The target is a KANL3/Tex30 alpha/beta hydrolase-like domain-containing protein from Chlorobiales.

Target sequence: MASTKIVKNICINGDAGKLEAIFNPVEKPKFLAVVCHPHPLYQGTMHNKVVVHAAKALASLGGAVLRFNFRGVMASDGAYDNGNGEEQDVKSAVNFLVNEYSADEVPLFVVGFSFGAWVGLKYGAHDDRVQFLIGLGLPLRMFSVEKFMKSTKPKLLIWGDSDELCPMDDVNQLVRSLSEPKEVRIVAKADHFFTGQLQGMTSFLEDWVKQRILQ

Starting nanobody, numbered sequentially along its chain: QVQLVESGGGLVQPGGSLRLSCAASGFSLENTLMTWVRQAPGKGPEWIADIFLEFPKIRDDSTKGRFTISRDNAKNTLYLQMTSLKPEDTALYYCTALLPLPGGEPGLRKYRGPGTQVTVSS

Predicted complex (target, then binder):
């Protein structure tokens, strides 16, 4: 289990070329997870603090976790494609984990923060290899959720109650129309970046994931 | 530097139309959450509409069907098309941009322009 402290800088193959990634391997993982970063204009790289904290929480639970840079981010090939090509980048990340653990029959989670929640859930809702969807700070003022709103995959959505991109009226409206199974958690006093409240966010994430991987 | 400058306000009769413009500089409005807000004297601000990428969203029920938000990316300009204007639409109208803090700091900063006055009166 010292492998939870081992982080590998790798590249994965994507449609637009090579994508930078950080991989937390586990020999016998309890689950697989892809973590999607926010928009580049909003501090969007695989090094984003919310992304890092989410990835570390998942790894601590025995997950094999992949973070990656979307096309055109840092040393990743290609260019920003307004969410369309970025879905293919999520697919490439899922492909990598499934191929790396092809002998393991464990659930796969797609997790995203902000833009990464929009793209990740949009893609993950329609890939049969993805069992669970987790959205952190899904910015409801910015994006349509129609592509995953009717998904029956279990989903966890976490917002801060002070997130200007996700007013509580918008959250409440979404929850009324979002298909089951779903769980919503609100982090008190948290802004869009969960500033000073990352522990609250990761506690909700950890609790939900534990329930999904219990025997 | 970020700047927002509104124009197109003025005096108009009930039932009339106006198109407001918000010229943006120092950032690209295409990849920015842009908002029209109005504020009548003695009242709090009212969020009229948001736009990000291809996703306009009318936020105020009283203007639904009468007001339309749009943008021209080549001119870096935001618009509010107003029709069927009523005296209760009289307000200062301004646009806002919600941008990340400079220098990689976590956080968002809201910028607004000085606004353009719309007065609906017979």
């Amino acid at each position: 289990m010292a492998s939870t402290k081992i982080v590998k800088n790798i590249c994965i193959n994507g449609d637009a070329g090579k994508l930078e990634a950080i991989f937390n391997p586990v020999e016998k993982p309890k689950f697989l997870a892809v973590v999607c970063h926010p928009h580049p204009l909003y501090q969007g790289t695989m090094h984003n603090k919310v992304v890092v904290h989410a990835a570390k929480a998942l790894a601590s639970l025995g997950g094999a976790v992949l973070r990656f840079n979307f096309r055109g981010v840092m040393a990743s090939d290609g260019a920003y494609d307004n969410g369309n090509g970025e879905e293919q980048d999520v697919k490439s990340a899922v492909n990598f984990l499934v191929n790396e653990y092809s002998a393991d029959e464990v659930p796969l989670f797609v997790v995203g923060f902000s833009f990464g929640a929009w793209v990740g859930l949009k893609y993950g809702a329609h890939d049969d290899r993805v069992q669970f969807l987790i959205g952190l700070g899904l910015p409801l003022r910015m994006f349509s959720v129609e592509k995953f709103m009717k998904s029956t995959k279990p989903k966890l959505l976490i917002w801060g109650d002070s997130d200007e991109l996700c007013p509580m009226d918008d959250v409440n409206q979404l929850v009324r129309s979002l298909s089951e199974p779903k769980e919503v958690r609100i982090v008190a006093k948290a802004d869009h970046f969960f500033t000073g409240q990352l522990q609250g966010m990761t506690s909700f994430l950890e609790d939900w994931v534990k329930q999904r991987i219990l025997q | 530097q970020v700047q927002l400058v509104e124009s197109g306000g003025g005096l108009v009769q009930p039932g009339g139309s106006l198109r407001l413009s918000c010229a943006a500089s120092g950032f690209s409005l295409e990849n920015t959450l842009m908002t029209w807000v109005r504020q009548a004297p003695g009242k709090g601000p009212e969020w009229i509409a948001d736009i990000f990428l291809e996703f306009p969203k009318i936020r105020d029920d009283s203007t639904k069907g009468r007001f339309t938000i749009s943008r021209d990316n080549a001119k870096n300009t935001l618009y509010l098309q107003m029709t069927s204007l009523k005296p209760e639409d009289t307000a200062l109208y301004y646009c806002t941009a919600l941008l990340p803090l400079p220098g990689g700091e976590p956080g968002l900063r809201k910028y607004r322009g000085p606004g353009t006055q719309v007065t609906v009166s017979s």

Every structure and binding effect here comes from a prediction model, so treat them as plausible guesses rather than measurements.

What happens with L53V, in the nanobody's CDR2 loop? Predicted affinity rises, and this variant becomes the current lead. The leucine only grazes target Y80, N82 and F143, and the shorter valine has no stable partner. Nearby, binder F55 trades target W118 for M142, while binder L98 loses a backbone hydrogen bond to target Y42. The loop may settle more comfortably, but the contacts don't clearly explain the gain.

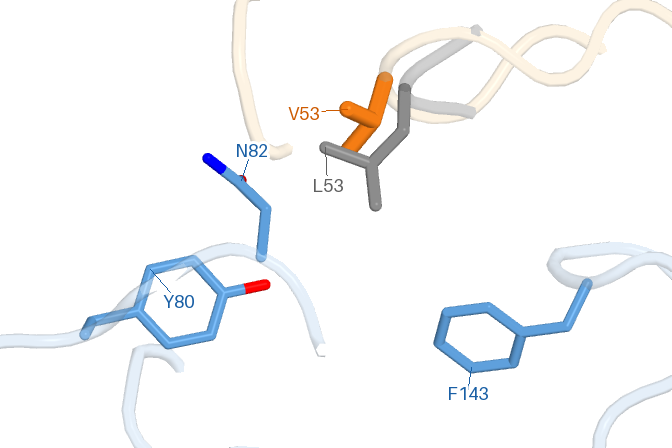
L53V beside target Y80, N82 and F143, with the old side chain gray, the new one orange and target residues blue. Here and below, any dashes link polar atoms that lie close in one sampled model; the discussion ignores those that don't recur across predictions.

Does adding a hydroxyl in CDR2, with F55Y, matter? The variant scores about level with the current lead, which stays. Tyrosine keeps the ring's contacts with target M142, F143 and S144 and also reaches R141, to no evident benefit.

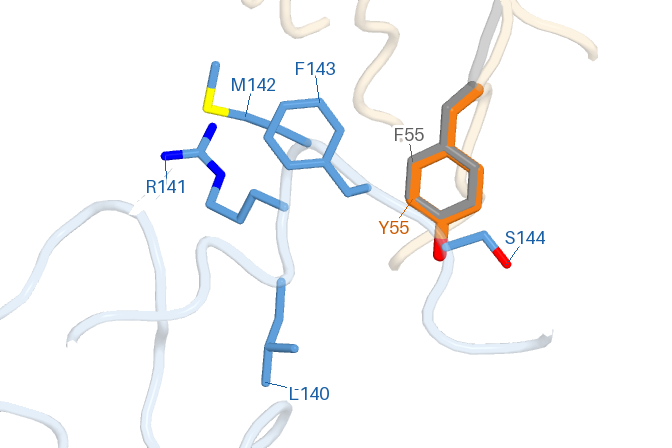
F55Y alongside target residues L140 through S144.

How about S28T in CDR1 together with L108F in CDR3? Predicted binding hardly moves, so neither is kept. Neither serine nor threonine at 28 engages the target. Phenylalanine at 108 adds target Y42 and H192 to the leucine's partners, L165 and F193. Binder L98 regains its hydrogen bond, and binder K110 forms a salt bridge with target E164, so more contacts need not mean a better prediction.

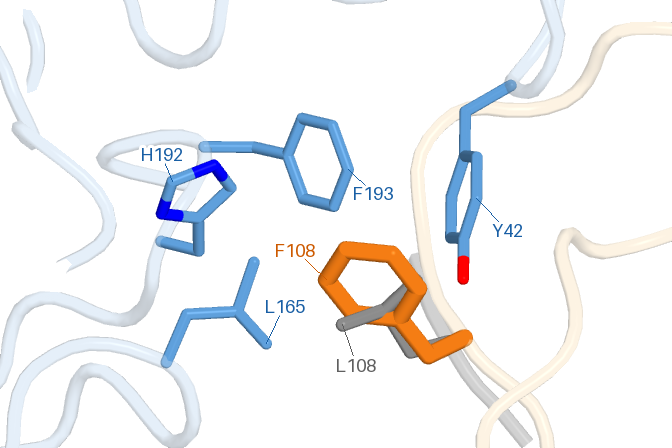
L108F among target Y42, L165, H192 and F193.

What do the bulkier side chains of N31W in CDR1 and G107L in CDR3 do? The modelled interaction gets weaker, and the pair is dropped. Binder N31 rests against target L41 and makes a backbone hydrogen bond to target Y42. Tryptophan keeps L41 and reaches target Y80, but loses that bond. Leucine at 107 only skims target F193 and T195. Either substitution could be responsible.

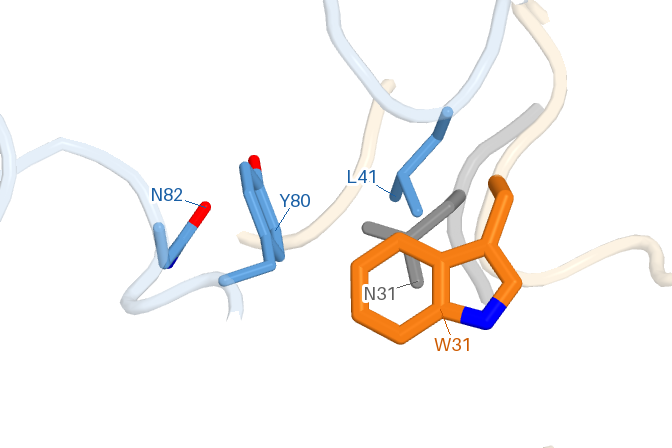
N31W near target L41, Y80 and N82.

What if F55N swaps the CDR2 ring for a small amide? Predicted affinity is essentially unchanged, and the current lead stands. Asparagine replaces the ring's contacts with a hydrogen bond to the backbone of target M142, while binder L33 loses touch with that methionine. The polar bond may make up for the lost packing.

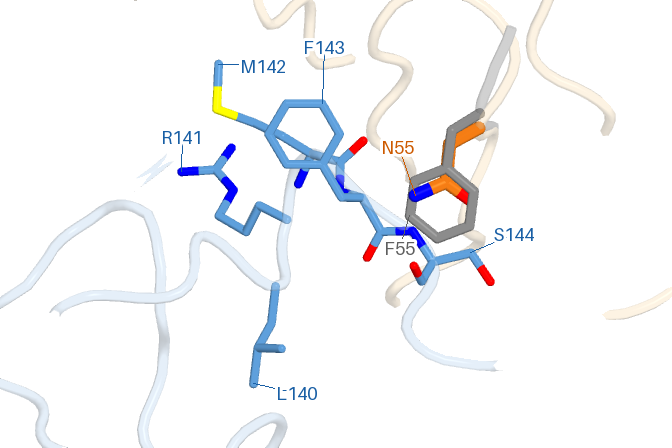
F55N next to target residues L140 through S144.

How does T32W in CDR1 fare alongside R59P in CDR2? This variant is predicted to bind far worse and is discarded. Tryptophan lies against target L41 and Y42, where threonine hardly reaches Y42. Proline, however, removes binder R59's salt bridge to target D170, and binder L33 and F55 lose contacts along target R141 to F143. The missing charge and proline's constrained backbone are plausible causes, though tryptophan may contribute.

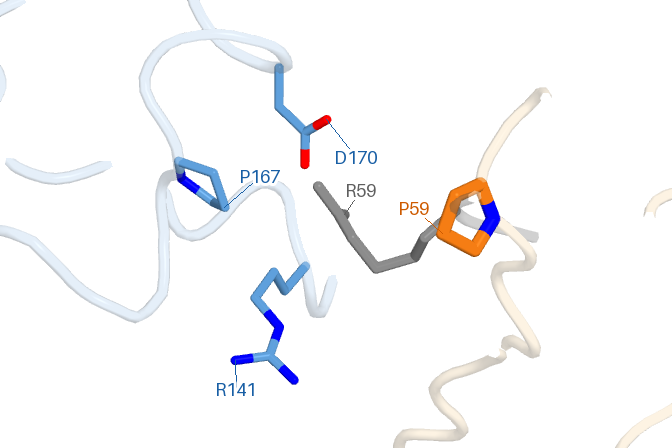
R59P with target R141, P167 and D170.

What comes of changing two positive CDR2 residues through K57D and R59W? Predicted affinity falls steeply, so both original residues stay. In the current lead, each forms a salt bridge with target D170, and binder K57 also hydrogen bonds to the backbone of target L140. The variant cannot be placed reliably, so its contacts are unknown. Removing two positive charges and adding a negative one near an aspartate is probably unfavorable.

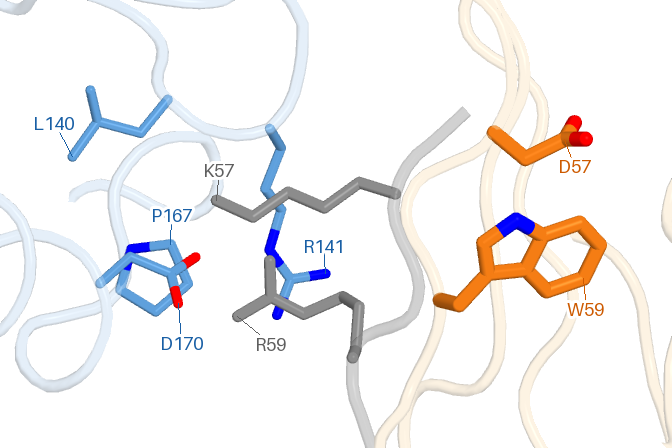
K57D and R59W with target L140, R141, P167 and D170.

And if F52I and F55L make two CDR2 aromatics aliphatic? The variant scores far below the current lead and is set aside. Binder F52 sits against target M142 and F143, whereas isoleucine only brushes Y42 and M142. Leucine at 55 makes no lasting contact, and binder K57 loses its bridge to target D170. Since position 55 has already tolerated losing its ring, F52I is the likelier cause.

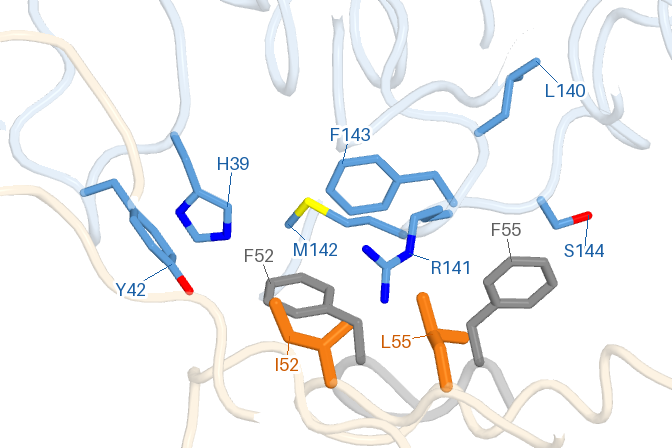
F52I and F55L near target H39, Y42 and L140 through S144.

What is the effect of N31T in CDR1 with D50S in CDR2? The modelled interaction gets much weaker, and neither is adopted. Serine cannot replace the aspartate's salt bridge to target R141, and binder T35 loses its hydrogen bond to the same arginine. Threonine at 31 still meets target L41 but lacks the backbone bond to Y42. Leaving R141 without these polar partners probably matters most, although the pair doesn't isolate it.

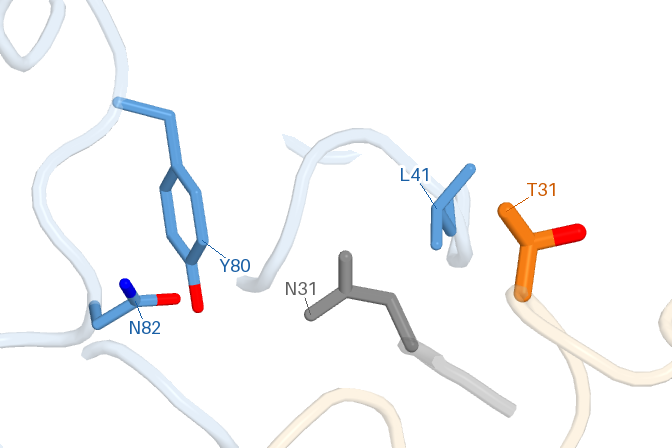
N31T beside target L41, Y80 and N82.

Where does N31M land when combined with G103T in CDR3? It scores about the same as the current lead, which is retained. Methionine touches target L41 and Y80 and gives up the backbone bond to Y42, while threonine at 103 loses a faint contact with target Q43. That hydrogen bond from position 31 therefore looks dispensable.

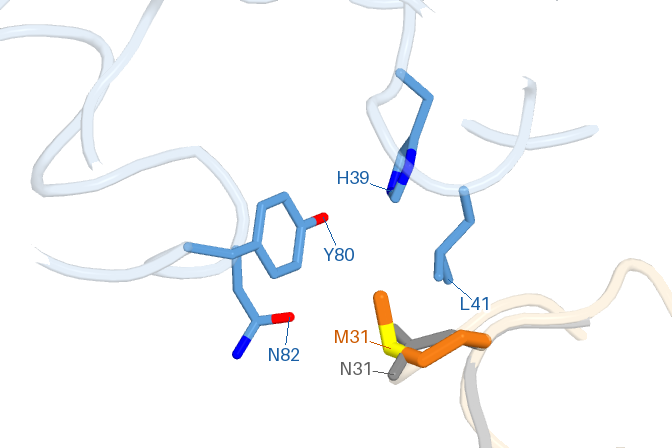
N31M among target H39, L41, Y80 and N82.

What about N31L plus a larger CDR2 ring, F52W? Predicted affinity falls, and the variant is passed over. Leucine keeps target L41 without the bond to Y42. Tryptophan adds target H39 and Y42 to M142 and F143, but binder F55 comes away from target M142, F143 and S144. The larger ring may disturb its own loop, though the leucine's share is unknown.

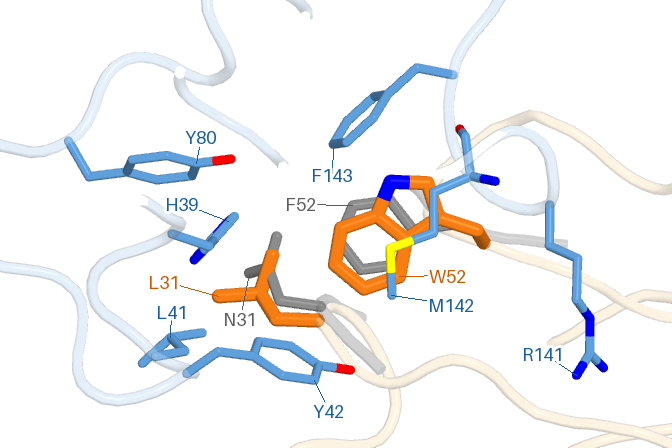
N31L and F52W with target H39, L41, Y42, Y80 and R141 through F143.

What does F55L in CDR2 bring when joined by P100I in CDR3? Predicted affinity holds roughly steady, and neither substitution is carried forward. Leucine at 55 keeps target S144 but lets go of M142 and F143, while isoleucine at 100 rests against target Y42 just as proline does. Binder E105 also picks up a salt bridge with target K49. That F55L is tolerated here adds to the suspicion that F52I drives the drop when those two are paired.

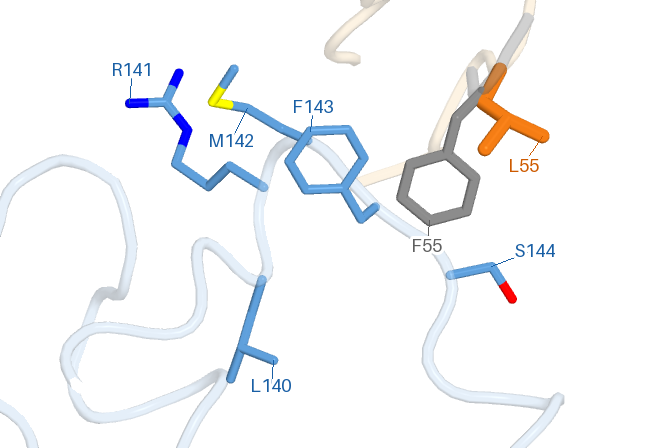
F55L beside target residues L140 through S144.

What does R59H do on its own? The variant is predicted to bind worse, so arginine stays in CDR2. Histidine, shorter and mostly uncharged, scarcely reaches target D170, and the salt bridge disappears. This single substitution suggests that the bridge is worth having, even though it puts binder R59 near the like charge of target R141.

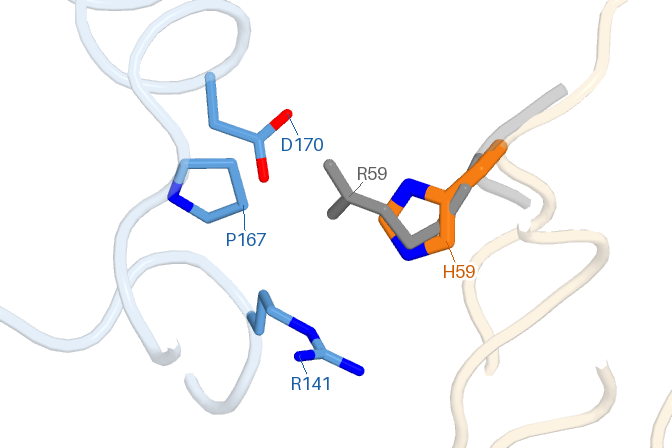
R59H near target R141, P167 and D170.

How does F52W behave when paired with G107L? The variant scores far below the current lead and is not kept. Tryptophan again spans target H39, Y42, M142 and F143, and leucine, like the glycine before it, only grazes target F193. This time binder F55 holds its contacts, so their loss cannot be a general explanation for the tryptophan variants. The contacts leave this result unexplained.

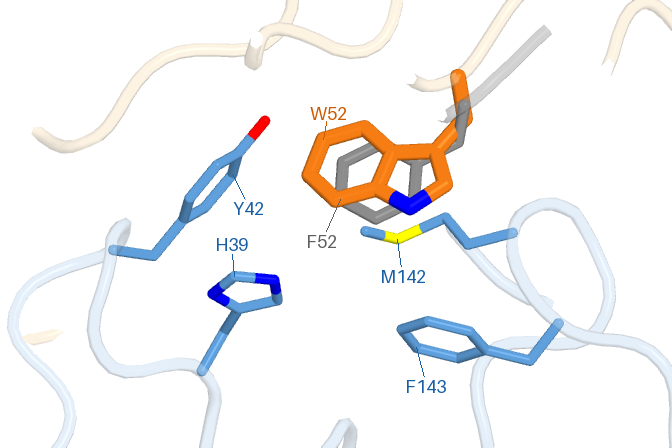
F52W among target H39, Y42, M142 and F143.

What follows from D50F and V53Q, both in CDR2? Predicted affinity falls sharply, and both are rejected. Phenylalanine lies against target R141 but cannot balance its charge. Binder T35 loses its bond to that arginine, and binder K57 its bridge to target D170. Glutamine at 53 only brushes target H39, Y80 and N82. As with D50S, the result points toward a need for an acid at 50.

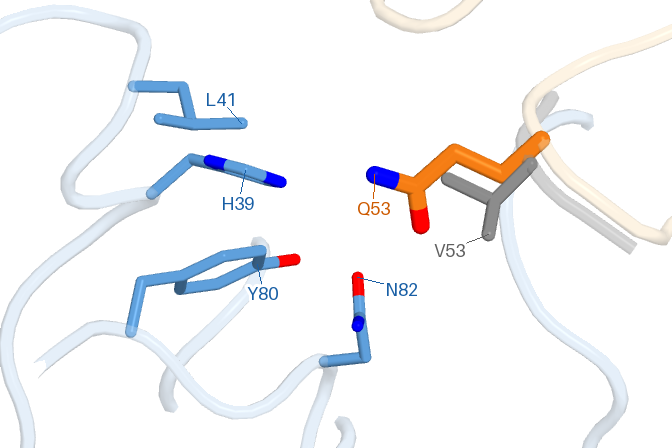
V53Q beside target H39, L41, Y80 and N82.

What happens when N31K accompanies F52I? The modelled interaction gets far weaker, leaving the current lead in place. Lysine gives up target L41 and retains only a glancing contact with Y42. Isoleucine holds target M142 but loses F143, and binder L33 slips off target R141. Both F52I variants fare badly, consistent with a phenyl ring suiting this patch, though neither tests it alone.

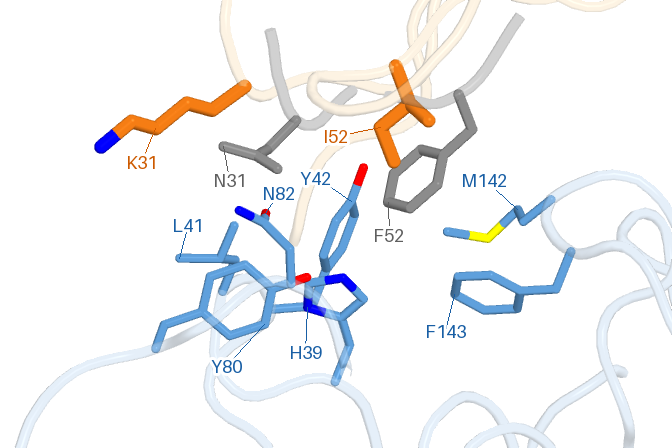
N31K and F52I with target H39, L41, Y42, Y80, N82, M142 and F143.

How do V53E in CDR2 and G104S in CDR3 fare together? The variant is predicted to bind better and becomes the current lead. Where valine has no partner, glutamate hydrogen bonds to target H39 and Y80 and rests along the tyrosine. Binder F52 also gains target Y42, and binder F55 regains target W118. Serine at 104 loses the glycine's backbone bond to target Q43, so the glutamate seems the likelier source of the gain, though it is not tested alone.

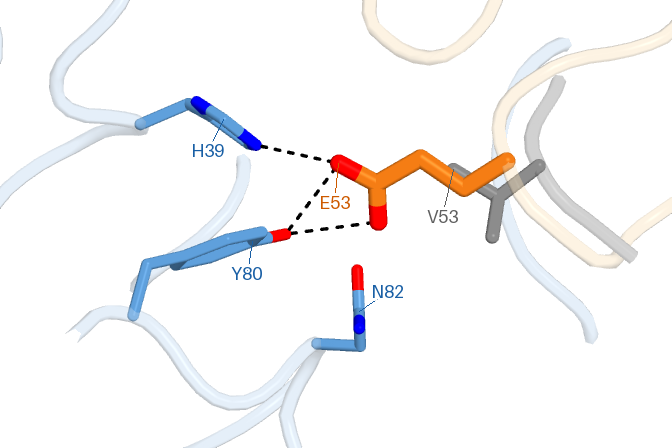
V53E with target H39, Y80 and N82.

What do P100L and L108F do together in CDR3? Predicted affinity rises, and both join the current lead. Leucine at 100 keeps the proline's contact with target Y42 and adds F193. Phenylalanine at 108 extends from target Y42, L165 and F193 to E164 and H192. Binder E53 gains a hydrogen bond to target N82, while binder L98 loses its hold on target Y42 and L165. Since L108F makes little difference alongside S28T, the benefit may come from P100L or from the two covering this largely hydrophobic patch together.

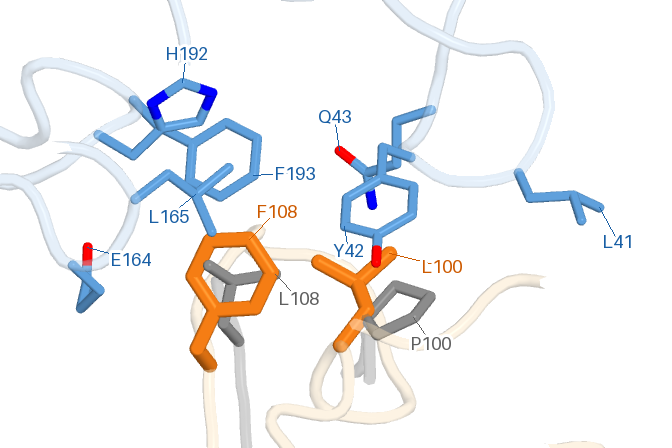
P100L and L108F among target L41, Y42, Q43, E164, L165, H192 and F193.

This variant is the best overall and is predicted to bind far better than the starting nanobody, from which it differs by L53E, P100L, G104S and L108F.

Final sequence: QVQLVESGGGLVQPGGSLRLSCAASGFSLENTLMTWVRQAPGKGPEWIADIFEEFPKIRDDSTKGRFTISRDNAKNTLYLQMTSLKPEDTALYYCTALLLLPGSEPGFRKYRGPGTQVTVSS

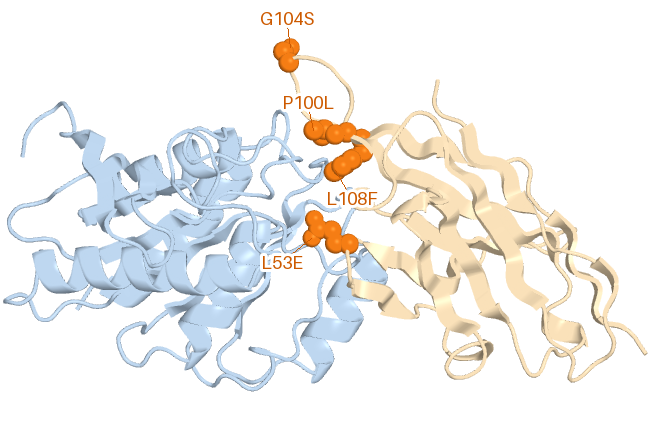
The final complex, with the target pale blue, the binder pale orange and side chains that differ from the start as orange spheres.

Against this target, the predictions favor a binder that matches two charges: an aspartate at 50 for target R141, supported by binder L33, T35 and W47, and an arginine at 59 for target D170, with binder K57 bonding to the target backbone nearby. They also favor phenylalanine at 52 against target M142 and F143, glutamate at 53 to accept hydrogen bonds from target H39, Y80 and N82, and large hydrophobic side chains at 100 and 108 over target Y42 and F193.

Binder position 55 is comparatively forgiving, and 31 accepts methionine, though no variant there improves on asparagine. Mostly on the evidence of paired substitutions, the predictions argue against removing the acid at 50, stripping positive charge from 57 and 59, replacing the ring at 52 with isoleucine or tryptophan, and putting leucine at 107.